# A nanobody against a bacterial sigma-70 region 4 domain protein

The target is a bacterial RNA polymerase sigma factor 70 region 4 type 2 domain-containing protein.

Target sequence: MLARVRRVIEEELTDRQRQALVLLGLQDMPMEDAARKLKTNRNALYKLLHDARLRLRTRLALEDISPHEVLAMFEQK

Starting nanobody, numbered sequentially along the chain: QVQLQESGGGLVQAGGSLRLSCAASGRTSSIYEMGWFRQAPGKEREFVAAVRWRSGNTYNADSVKGRFTISRDNAKNTVSLQMNSLKPEDTAVYYCAAFSGGLGYIFGDEYWGQGTQVTVSS

Predicted complex (target, then binder):
């Protein structure tokens, strides 16, 4: 499952969306700080994340992977 | 899994004040950030204010800094938006939102209230 999720991320997300994933998801950066680092603002960042979520949900559904399974996979340690 | 219920909207004259409230229920332990967005007719929804759950830090859009104050009551899972010095430009539907944060910004759900109308007359 992890390898498939990584492939979906690489195939579906833009470079900026992947950068946001790293900053917010893996580094747990505050939204304001991430927006600053990506040289954008909160409105644009929320929209970027919303678009990423829609892309991933559609593609993960084709792989029979729910988004909550992805969260559980990373939250296991 | 998280339900948001907004209240406090209405009609107010310019220079006036309103206080919006949003109560969160359900599986609220996953919330990392709650806040307010607004959407005026013919415009995109825009960020107004947010509170980061763990730190208690608050953030405001530049357009409302000094006029709006967001606050959270952790015991009640409620966020409020105190809106002072209201202007006609503040007229919009105000939405409460909650986000899981971390990986949840991308893989989790975002939760939205139904919206409450704020109308500021000149």

Every structure and binding effect described here is predicted by a model, and none is an experimental measurement.

## CDR3 and the target's helical face

Round 1 tests Gly108Asp against the starting design, our first reference. This CDR3 glycine hydrogen-bonds through its backbone to target Arg53 and Arg57. Does the substitution improve complementarity at the interface?

Prediction: No, binding worsens. The model cannot place the variant confidently. An acid near two arginines looks attractive, but aspartate's short side chain may hold its charge too close to the backbone for this spot.

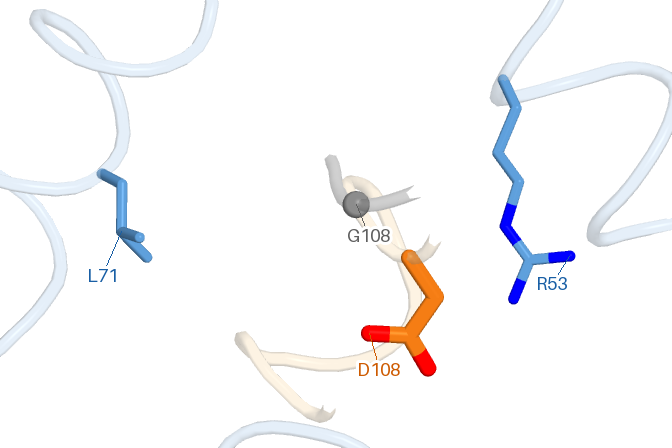
Gly108Asp beside target Arg53 and Leu71, with the old side chain in gray, the new one in orange and target residues in blue. In every panel, a dashed line is a polar contact in that particular model; the discussion ignores those that don't recur across predictions.

Round 2 brings Tyr59Gln + Tyr105Asn. Tyr59, in CDR2, rests against target Glu32 and Arg42. Tyr105, in CDR3, touches target Leu24, Met31 and Leu49, and its backbone hydrogen-bonds to Arg53. Does the pair strengthen or weaken the complex?

Prediction: It weakens it greatly, leaving no reliable binding arrangement. Small amides probably cannot cover the surface that two aromatic rings do, though we cannot divide the blame between them.

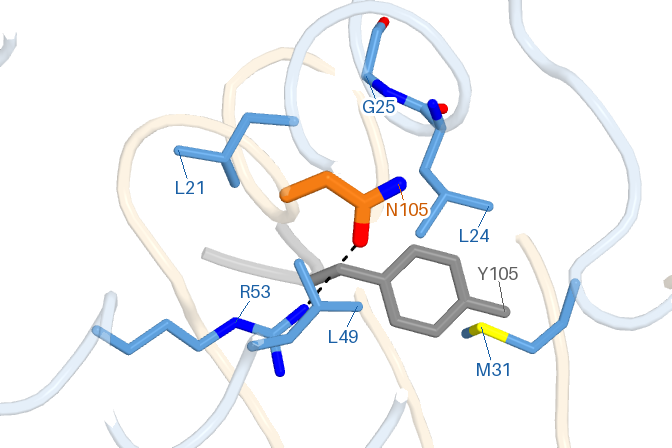
Tyr105Asn among target Leu24, Met31, Leu49 and Arg53.

Round 3 combines Tyr59Asp + Phe99Val + Asp109Trp. Tyr59 lies on target Glu32 and Arg42, while in CDR3 Phe99 meets target Tyr46 and Asp109 forms a salt bridge with Arg57. Would you expect this to destabilise the complex?

Prediction: Yes, it is likely much less stable, and its geometry is uncertain. Two aromatic rings and a charge partner go at once, and any of those losses could matter.

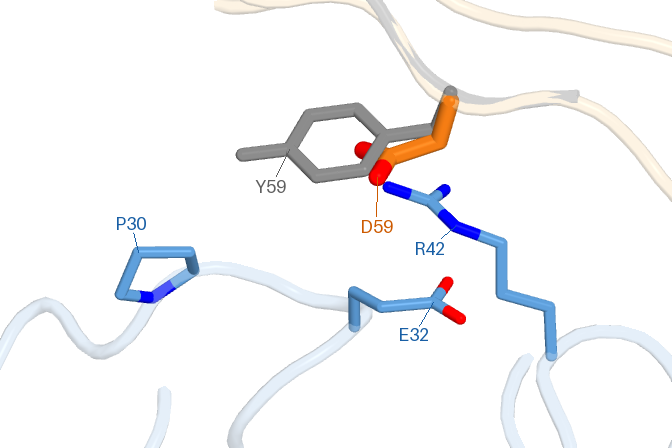
Tyr59Asp, overlaid on the reference pose, near target Pro30, Glu32 and Arg42.

Round 4 makes only Tyr105Ala, trimming the ring that lies against target Leu24, Met31 and Leu49. Can you tell whether this damages the interface?

Prediction: Yes, binding likely suffers, and no dependable pose emerges. Alanine can still offer a backbone hydrogen bond to target Arg53, so the missing hydrophobic packing is the likelier cause.

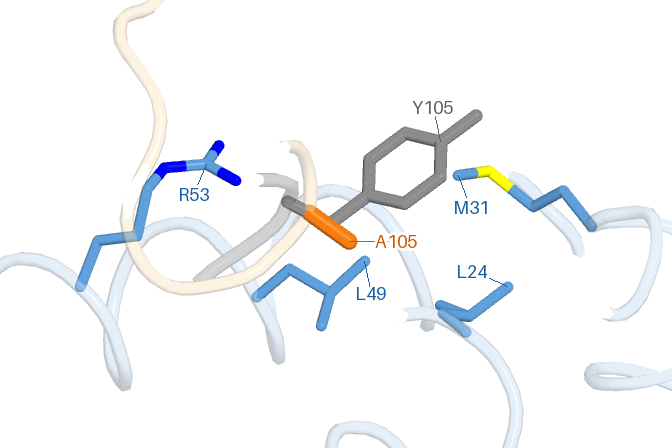
Tyr105Ala with target Leu24, Met31, Leu49 and Arg53.

Round 5 pairs Gly102Ser + Glu110Leu, both in CDR3. Gly102 just grazes target Leu24, Gly25 and Asp28. Glu110 hydrogen-bonds to target His50 and lies along Arg53, forming a salt bridge with it. Does the fit improve?

Prediction: No, binding worsens sharply, and the new contacts cannot be read with confidence. Leucine can make neither of glutamate's polar interactions, and serine may crowd a close approach to the target. This round cannot separate the two effects.

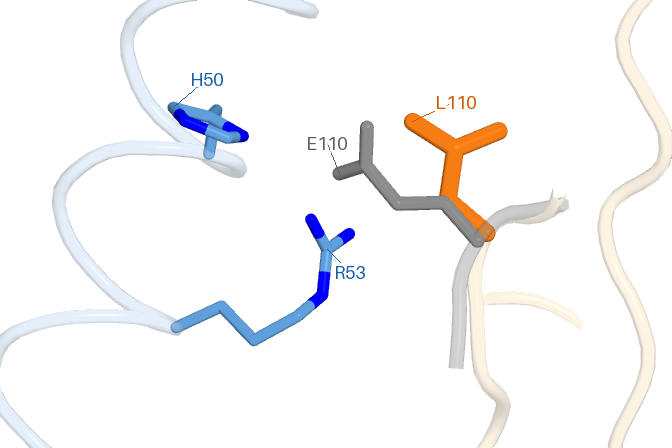
Glu110Leu, superimposed on the reference pose, beside target His50 and Arg53.

Round 6 tries Ser29Phe + Ile106Val. Ser29, in CDR1, has no lasting contact with the target, whereas Ile106, in CDR3, sits against target Leu21 and Leu49. Is the complex stronger or weaker?

Prediction: Stronger, and this design becomes the reference. Val106 keeps target Leu21 and trades Leu49 for Leu56, Phe29 makes no steady contact, and binder Glu110 loses its hydrogen bond to target His50. The smaller valine may seat the loop better, but an indirect contribution from Phe29 is also possible.

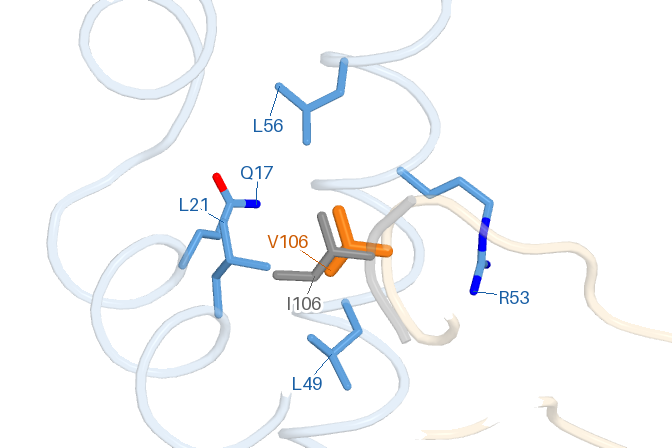
Ile106Val among target Leu21, Leu49, Arg53 and Leu56.

## Around target Arg42, Tyr46 and Asp28

Round 7 is Ala50Gly, at a CDR2 position that only brushes target Arg42 and Tyr46. Would you expect it to destabilise the complex?

Prediction: No, stability likely stays about the same, and we keep the reference. Gly50 has no persistent target contact, which suggests that the alanine methyl contributes little.

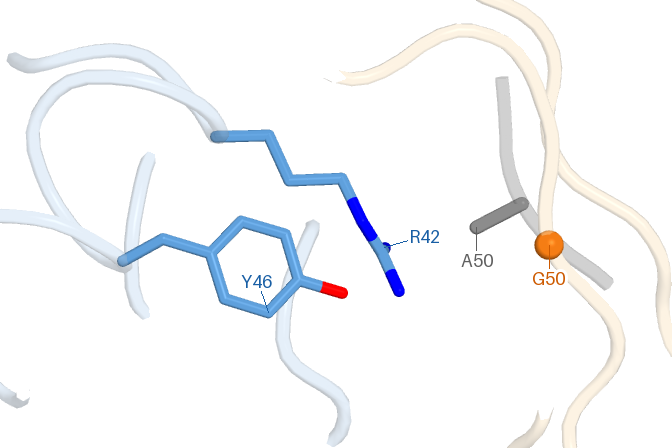
Ala50Gly near target Arg42 and Tyr46.

Round 8 joins Glu33Ile + Asp109Trp. Glu33, in CDR1, forms a salt bridge with target Arg42 and a hydrogen bond with Tyr46. In the current reference, Asp109 holds no steady contact. Does this pair damage the interface?

Prediction: Yes, binding likely suffers badly, with no trustworthy placement of the nanobody. Both substitutions replace an acid with a hydrophobic group on a side facing target arginines. Losing Glu33's interactions is a plausible cause, but the bulky tryptophan could also be responsible.

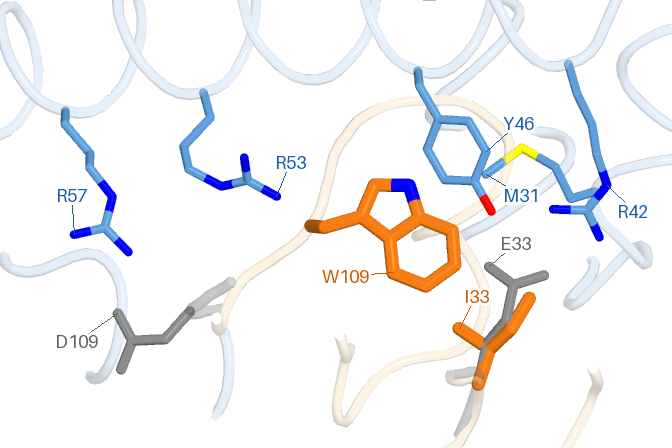
Glu33Ile + Asp109Trp, laid onto the reference pose, with target Arg42, Tyr46, Arg53 and Arg57.

Round 9 takes Gly102Ser by itself, where the glycine skims target Leu24, Gly25 and Asp28. Does a small polar side chain improve complementarity here?

Prediction: No, binding worsens, and the pose is in doubt. Glycine may be needed for the tight approach or for the bend of the loop. The drop is smaller than in round 5, hinting that Glu110Leu carried its own cost, although the references differ.

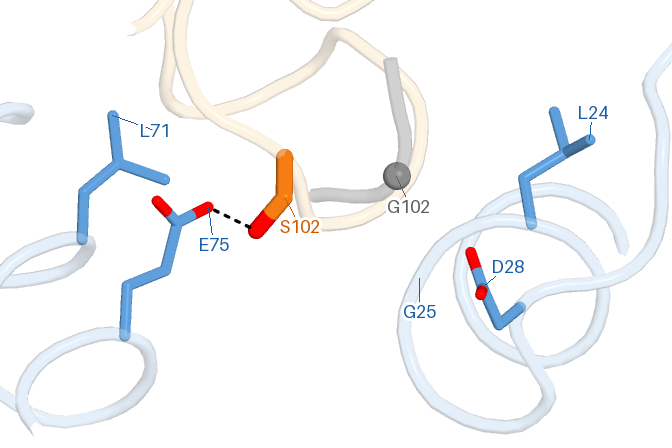
Gly102Ser beside target Leu24, Gly25 and Asp28.

## The hydrophobic pocket and its surroundings

Round 10 makes Phe107Asn. This CDR3 ring sits in a pocket of target Ile9, Leu21, Leu56, Leu60, Val70 and Leu71. Does the substitution strengthen or weaken the complex?

Prediction: It weakens it severely, and the model finds no convincing pose. Asparagine would probably leave much of the pocket empty while burying an amide with no good hydrogen-bond partners.

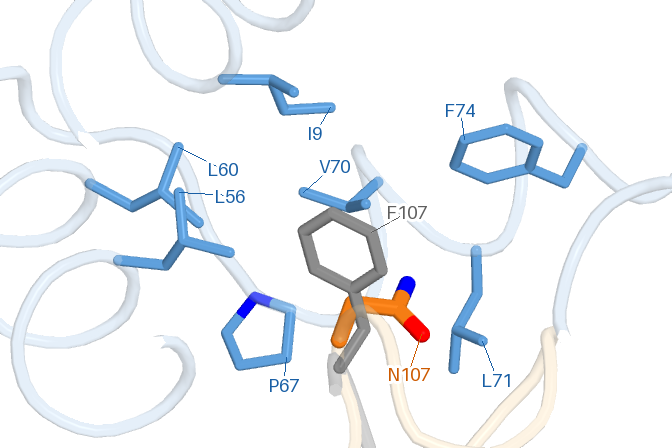
Phe107Asn among target Ile9, Leu56, Leu60, Val70 and Leu71.

Round 11 tests Ala50Val + Phe107Val. Ala50 lightly touches target Arg42 and Tyr46, and Phe107 occupies the pocket just described. Would you expect two valines to destabilise the complex?

Prediction: Yes, stability likely falls steeply, and no contacts can be assigned reliably. Valine is hydrophobic but probably too short to fill the pocket. Ala50Val may add a penalty of its own.

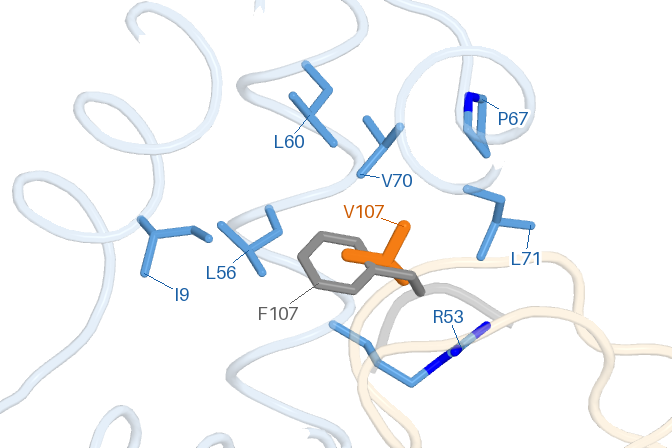
Phe107Val with target Ile9, Leu56, Leu60, Val70 and Leu71.

Round 12 is Ala50Trp, putting a large ring where alanine scarcely reaches target Arg42 and Tyr46. Can you tell whether the interface is harmed?

Prediction: Yes, binding likely suffers. Trp50 does lie against target Arg42, binder Val106 gains target Leu49, and the Phe107 backbone gains a hydrogen bond to target Arg57. However, Glu33 loses its hydrogen bond to target Tyr46, Tyr59 leaves Arg42, and Tyr105 leaves Leu49. The ring seems to win its contact by displacing useful neighbours.

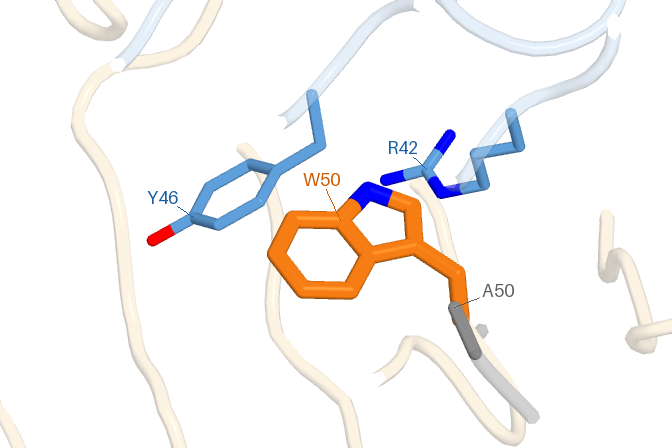
Ala50Trp next to target Arg42 and Tyr46.

Round 13 changes three CDR3 residues with Leu103Ile + Val106Ala + Gly108Asp. Leu103 contacts target Leu21, Gly25, Leu26 and Phe74, Val106 touches Leu21 and Leu56, and the Gly108 backbone hydrogen-bonds to Arg53. Does complementarity improve?

Prediction: No, binding is far worse, and the arrangement is unresolved. Gly108Asp was already unfavorable alone in round 1. Moving the branch point at 103 and shrinking 106 may loosen the hydrophobic packing further.

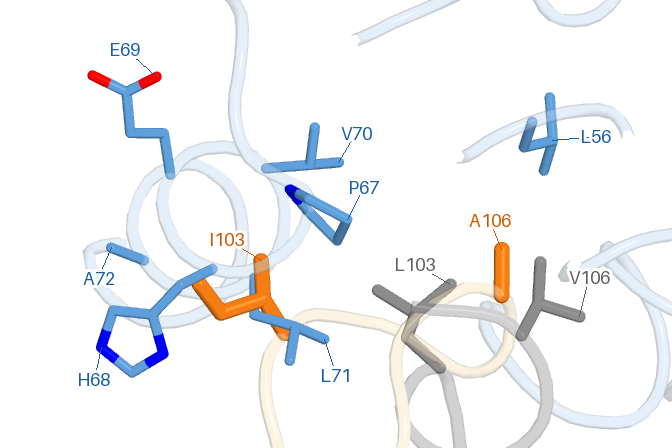
Leu103Ile + Val106Ala, overlaid on the reference pose, near target Leu56, Val70 and Leu71.

Round 14 combines Tyr32His + Tyr59Gly + Phe107Ile. Binder Tyr32, in CDR1, hydrogen-bonds to target Asp28, Tyr59 covers target Glu32 and Arg42, and Phe107 fills the hydrophobic pocket. Is the complex strengthened or weakened?

Prediction: It is greatly weakened, with no credible pose. Isoleucine may be a poor stand-in for a flat ring, and glycine removes all side-chain packing at 59, but no single substitution can be held responsible.

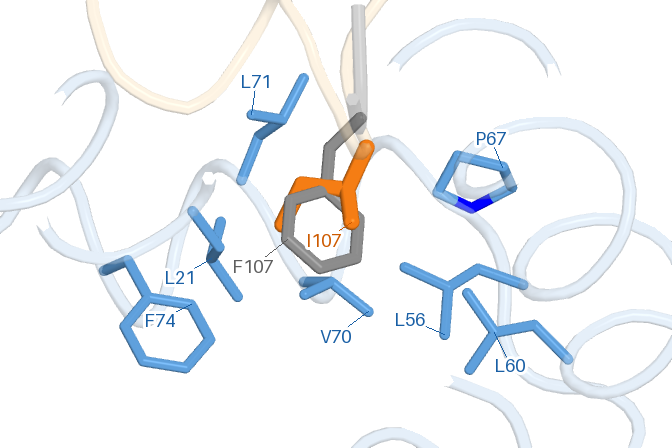
Phe107Ile among target Leu21, Leu56, Leu60, Val70, Leu71 and Phe74.

Round 15 tries Gly102Leu at the glancing contact with target Leu24, Gly25 and Asp28. Would you expect a hydrophobic side chain here to destabilise the complex?

Prediction: Yes, it is likely destabilised a great deal, and the model cannot settle on a placement. Leucine costs more than serine did against the same reference, consistent with very little room at this position.

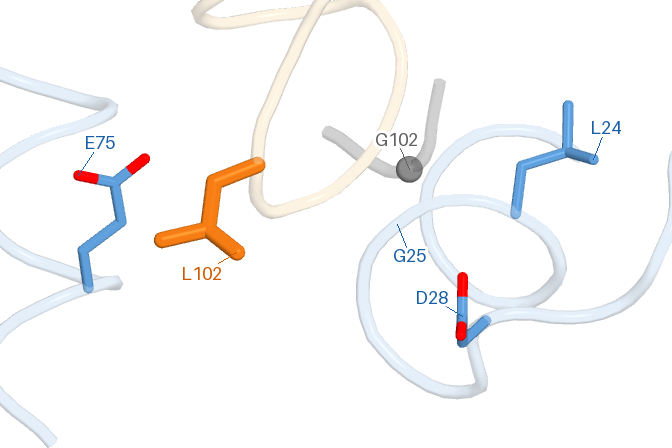
Gly102Leu, superimposed on the reference pose, beside target Leu24, Gly25 and Asp28.

## CDR2 and the surface facing it

Round 16 reverses a charge with Arg52Glu. In the starting design this CDR2 arginine formed a salt bridge with target Asp28, but in the reference it only leans on target Pro30. Does the reversal damage the interface?

Prediction: No, it likely benefits binding greatly, and the variant becomes the reference. Glu52 forms a salt bridge with target Arg42, and binder Val106 picks up a contact with target Ala52. Since the substitution comes alone, it earns the credit. It probably turns repulsion near Arg42 into attraction.

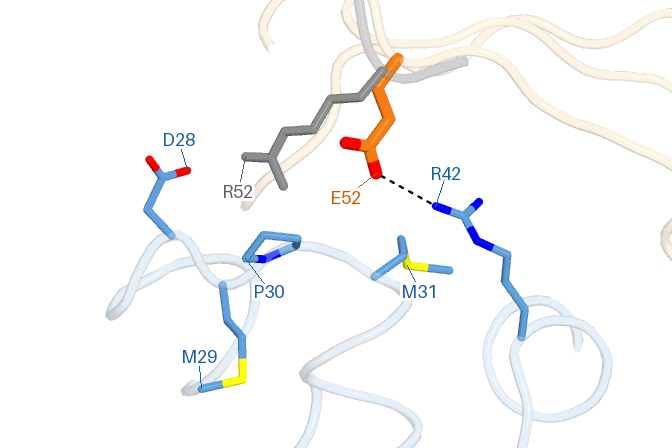
Arg52Glu near target Asp28, Pro30 and Arg42.

Round 17 applies Ala50Asp + Arg54Ser + Gly108Glu. Ala50 is at the fringe of target Arg42 and Tyr46, Arg54 in CDR2 has no regular contact, and the Gly108 backbone hydrogen-bonds to target Arg53 and Arg57. Does this improve complementarity?

Prediction: Yes, binding improves, and all three substitutions enter the reference. Asp50 forms a salt bridge with target Arg42 and a hydrogen bond with Tyr46, while Ser54 stays clear of the target. Glu108 keeps the backbone bond to Arg53, though not to Arg57, and rests against target Leu71. Binder Asp109 gains a salt bridge with target Arg53, and Val106 loses target Ala52.

A more negative binder probably suits this arginine-rich face, and glutamate's extra length may allow packing that aspartate at 108 could not manage. None of the three is tested alone, so the credit belongs to the set.

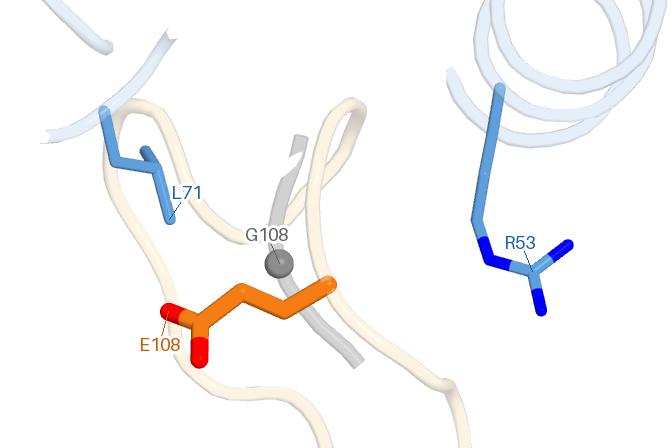
Gly108Glu beside target Arg53 and Leu71.

Round 18 makes Asp50Tyr + Tyr59Phe + Tyr105Asp. Asp50 bonds to target Arg42 and Tyr46, Tyr59 lies against target Glu32 and Arg42, and Tyr105 now touches Met31 and Leu49. Do these strengthen or weaken the complex?

Prediction: They weaken it drastically, and the pose becomes unreliable. Tyrosine at 50 gives up a salt bridge and adds bulk where tryptophan fared poorly, while aspartate at 105 brings charge to a hydrophobic patch. The effect of the milder Tyr59Phe cannot be separated out.

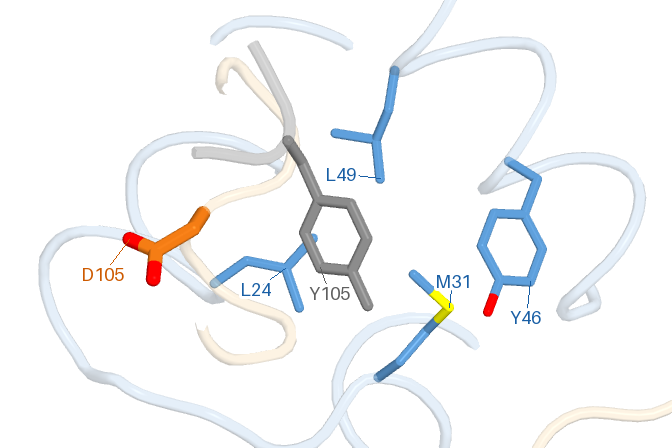
Tyr105Asp, laid onto the reference pose, with target Leu24, Met31, Tyr46 and Leu49.

## The interface as a whole

The best design is the reference from round 17, carrying Ser29Phe + Ala50Asp + Arg52Glu + Arg54Ser + Ile106Val + Gly108Glu. It is predicted to bind far better than the start, with a confidently modelled interface.

Final nanobody sequence: QVQLQESGGGLVQAGGSLRLSCAASGRTFSIYEMGWFRQAPGKEREFVADVEWSSGNTYNADSVKGRFTISRDNAKNTVSLQMNSLKPEDTAVYYCAAFSGGLGYVFEDEYWGQGTQVTVSS

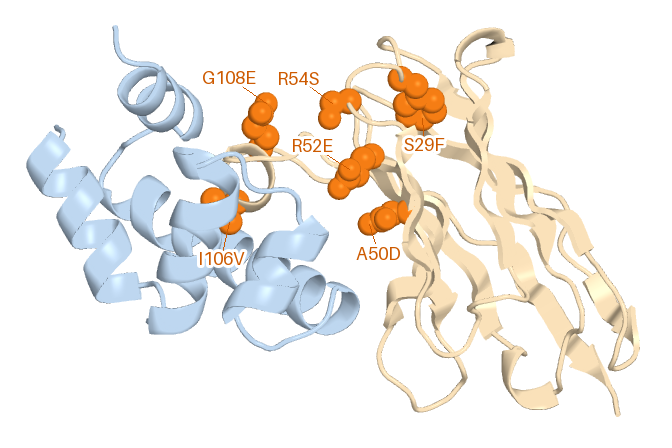
The whole final complex, with the target in pale blue, the binder in pale orange and the side chains that differ from the start as orange spheres.

The predictions favor a hydrophobic CDR3 core. Phe107 supplies a large ring for the pocket of target Leu21, Leu56, Leu60, Val70 and Leu71, with Leu103 and a compact Val106 packing alongside. Tyr105 covers target Met31 and Leu49, and position 102 does best as glycine.

Around that core, they favor acids facing the target's basic residues: Asp50 at Arg42, Asp109 at Arg53 and Arg57, Glu110 at His50 and Arg53, and framework Glu44 at Lys47. Glutamate is also preferred to arginine at 52, although its salt bridge is not a steady feature of the final model. Binder Phe37, Phe47 and Phe99 surround target Tyr46, and Tyr59 lies over target Glu32 and Arg42. The three phenylalanines are never varied singly, so their importance is inferred mainly from their contacts.

The predictions argue against small or polar replacements for the rings at 105 and 107, added side chains at 102, bulky rings at 50 and positive charge at 52. Even a complementary charge appears to need the right reach: at 108, aspartate is disfavored, while glutamate is part of the best design.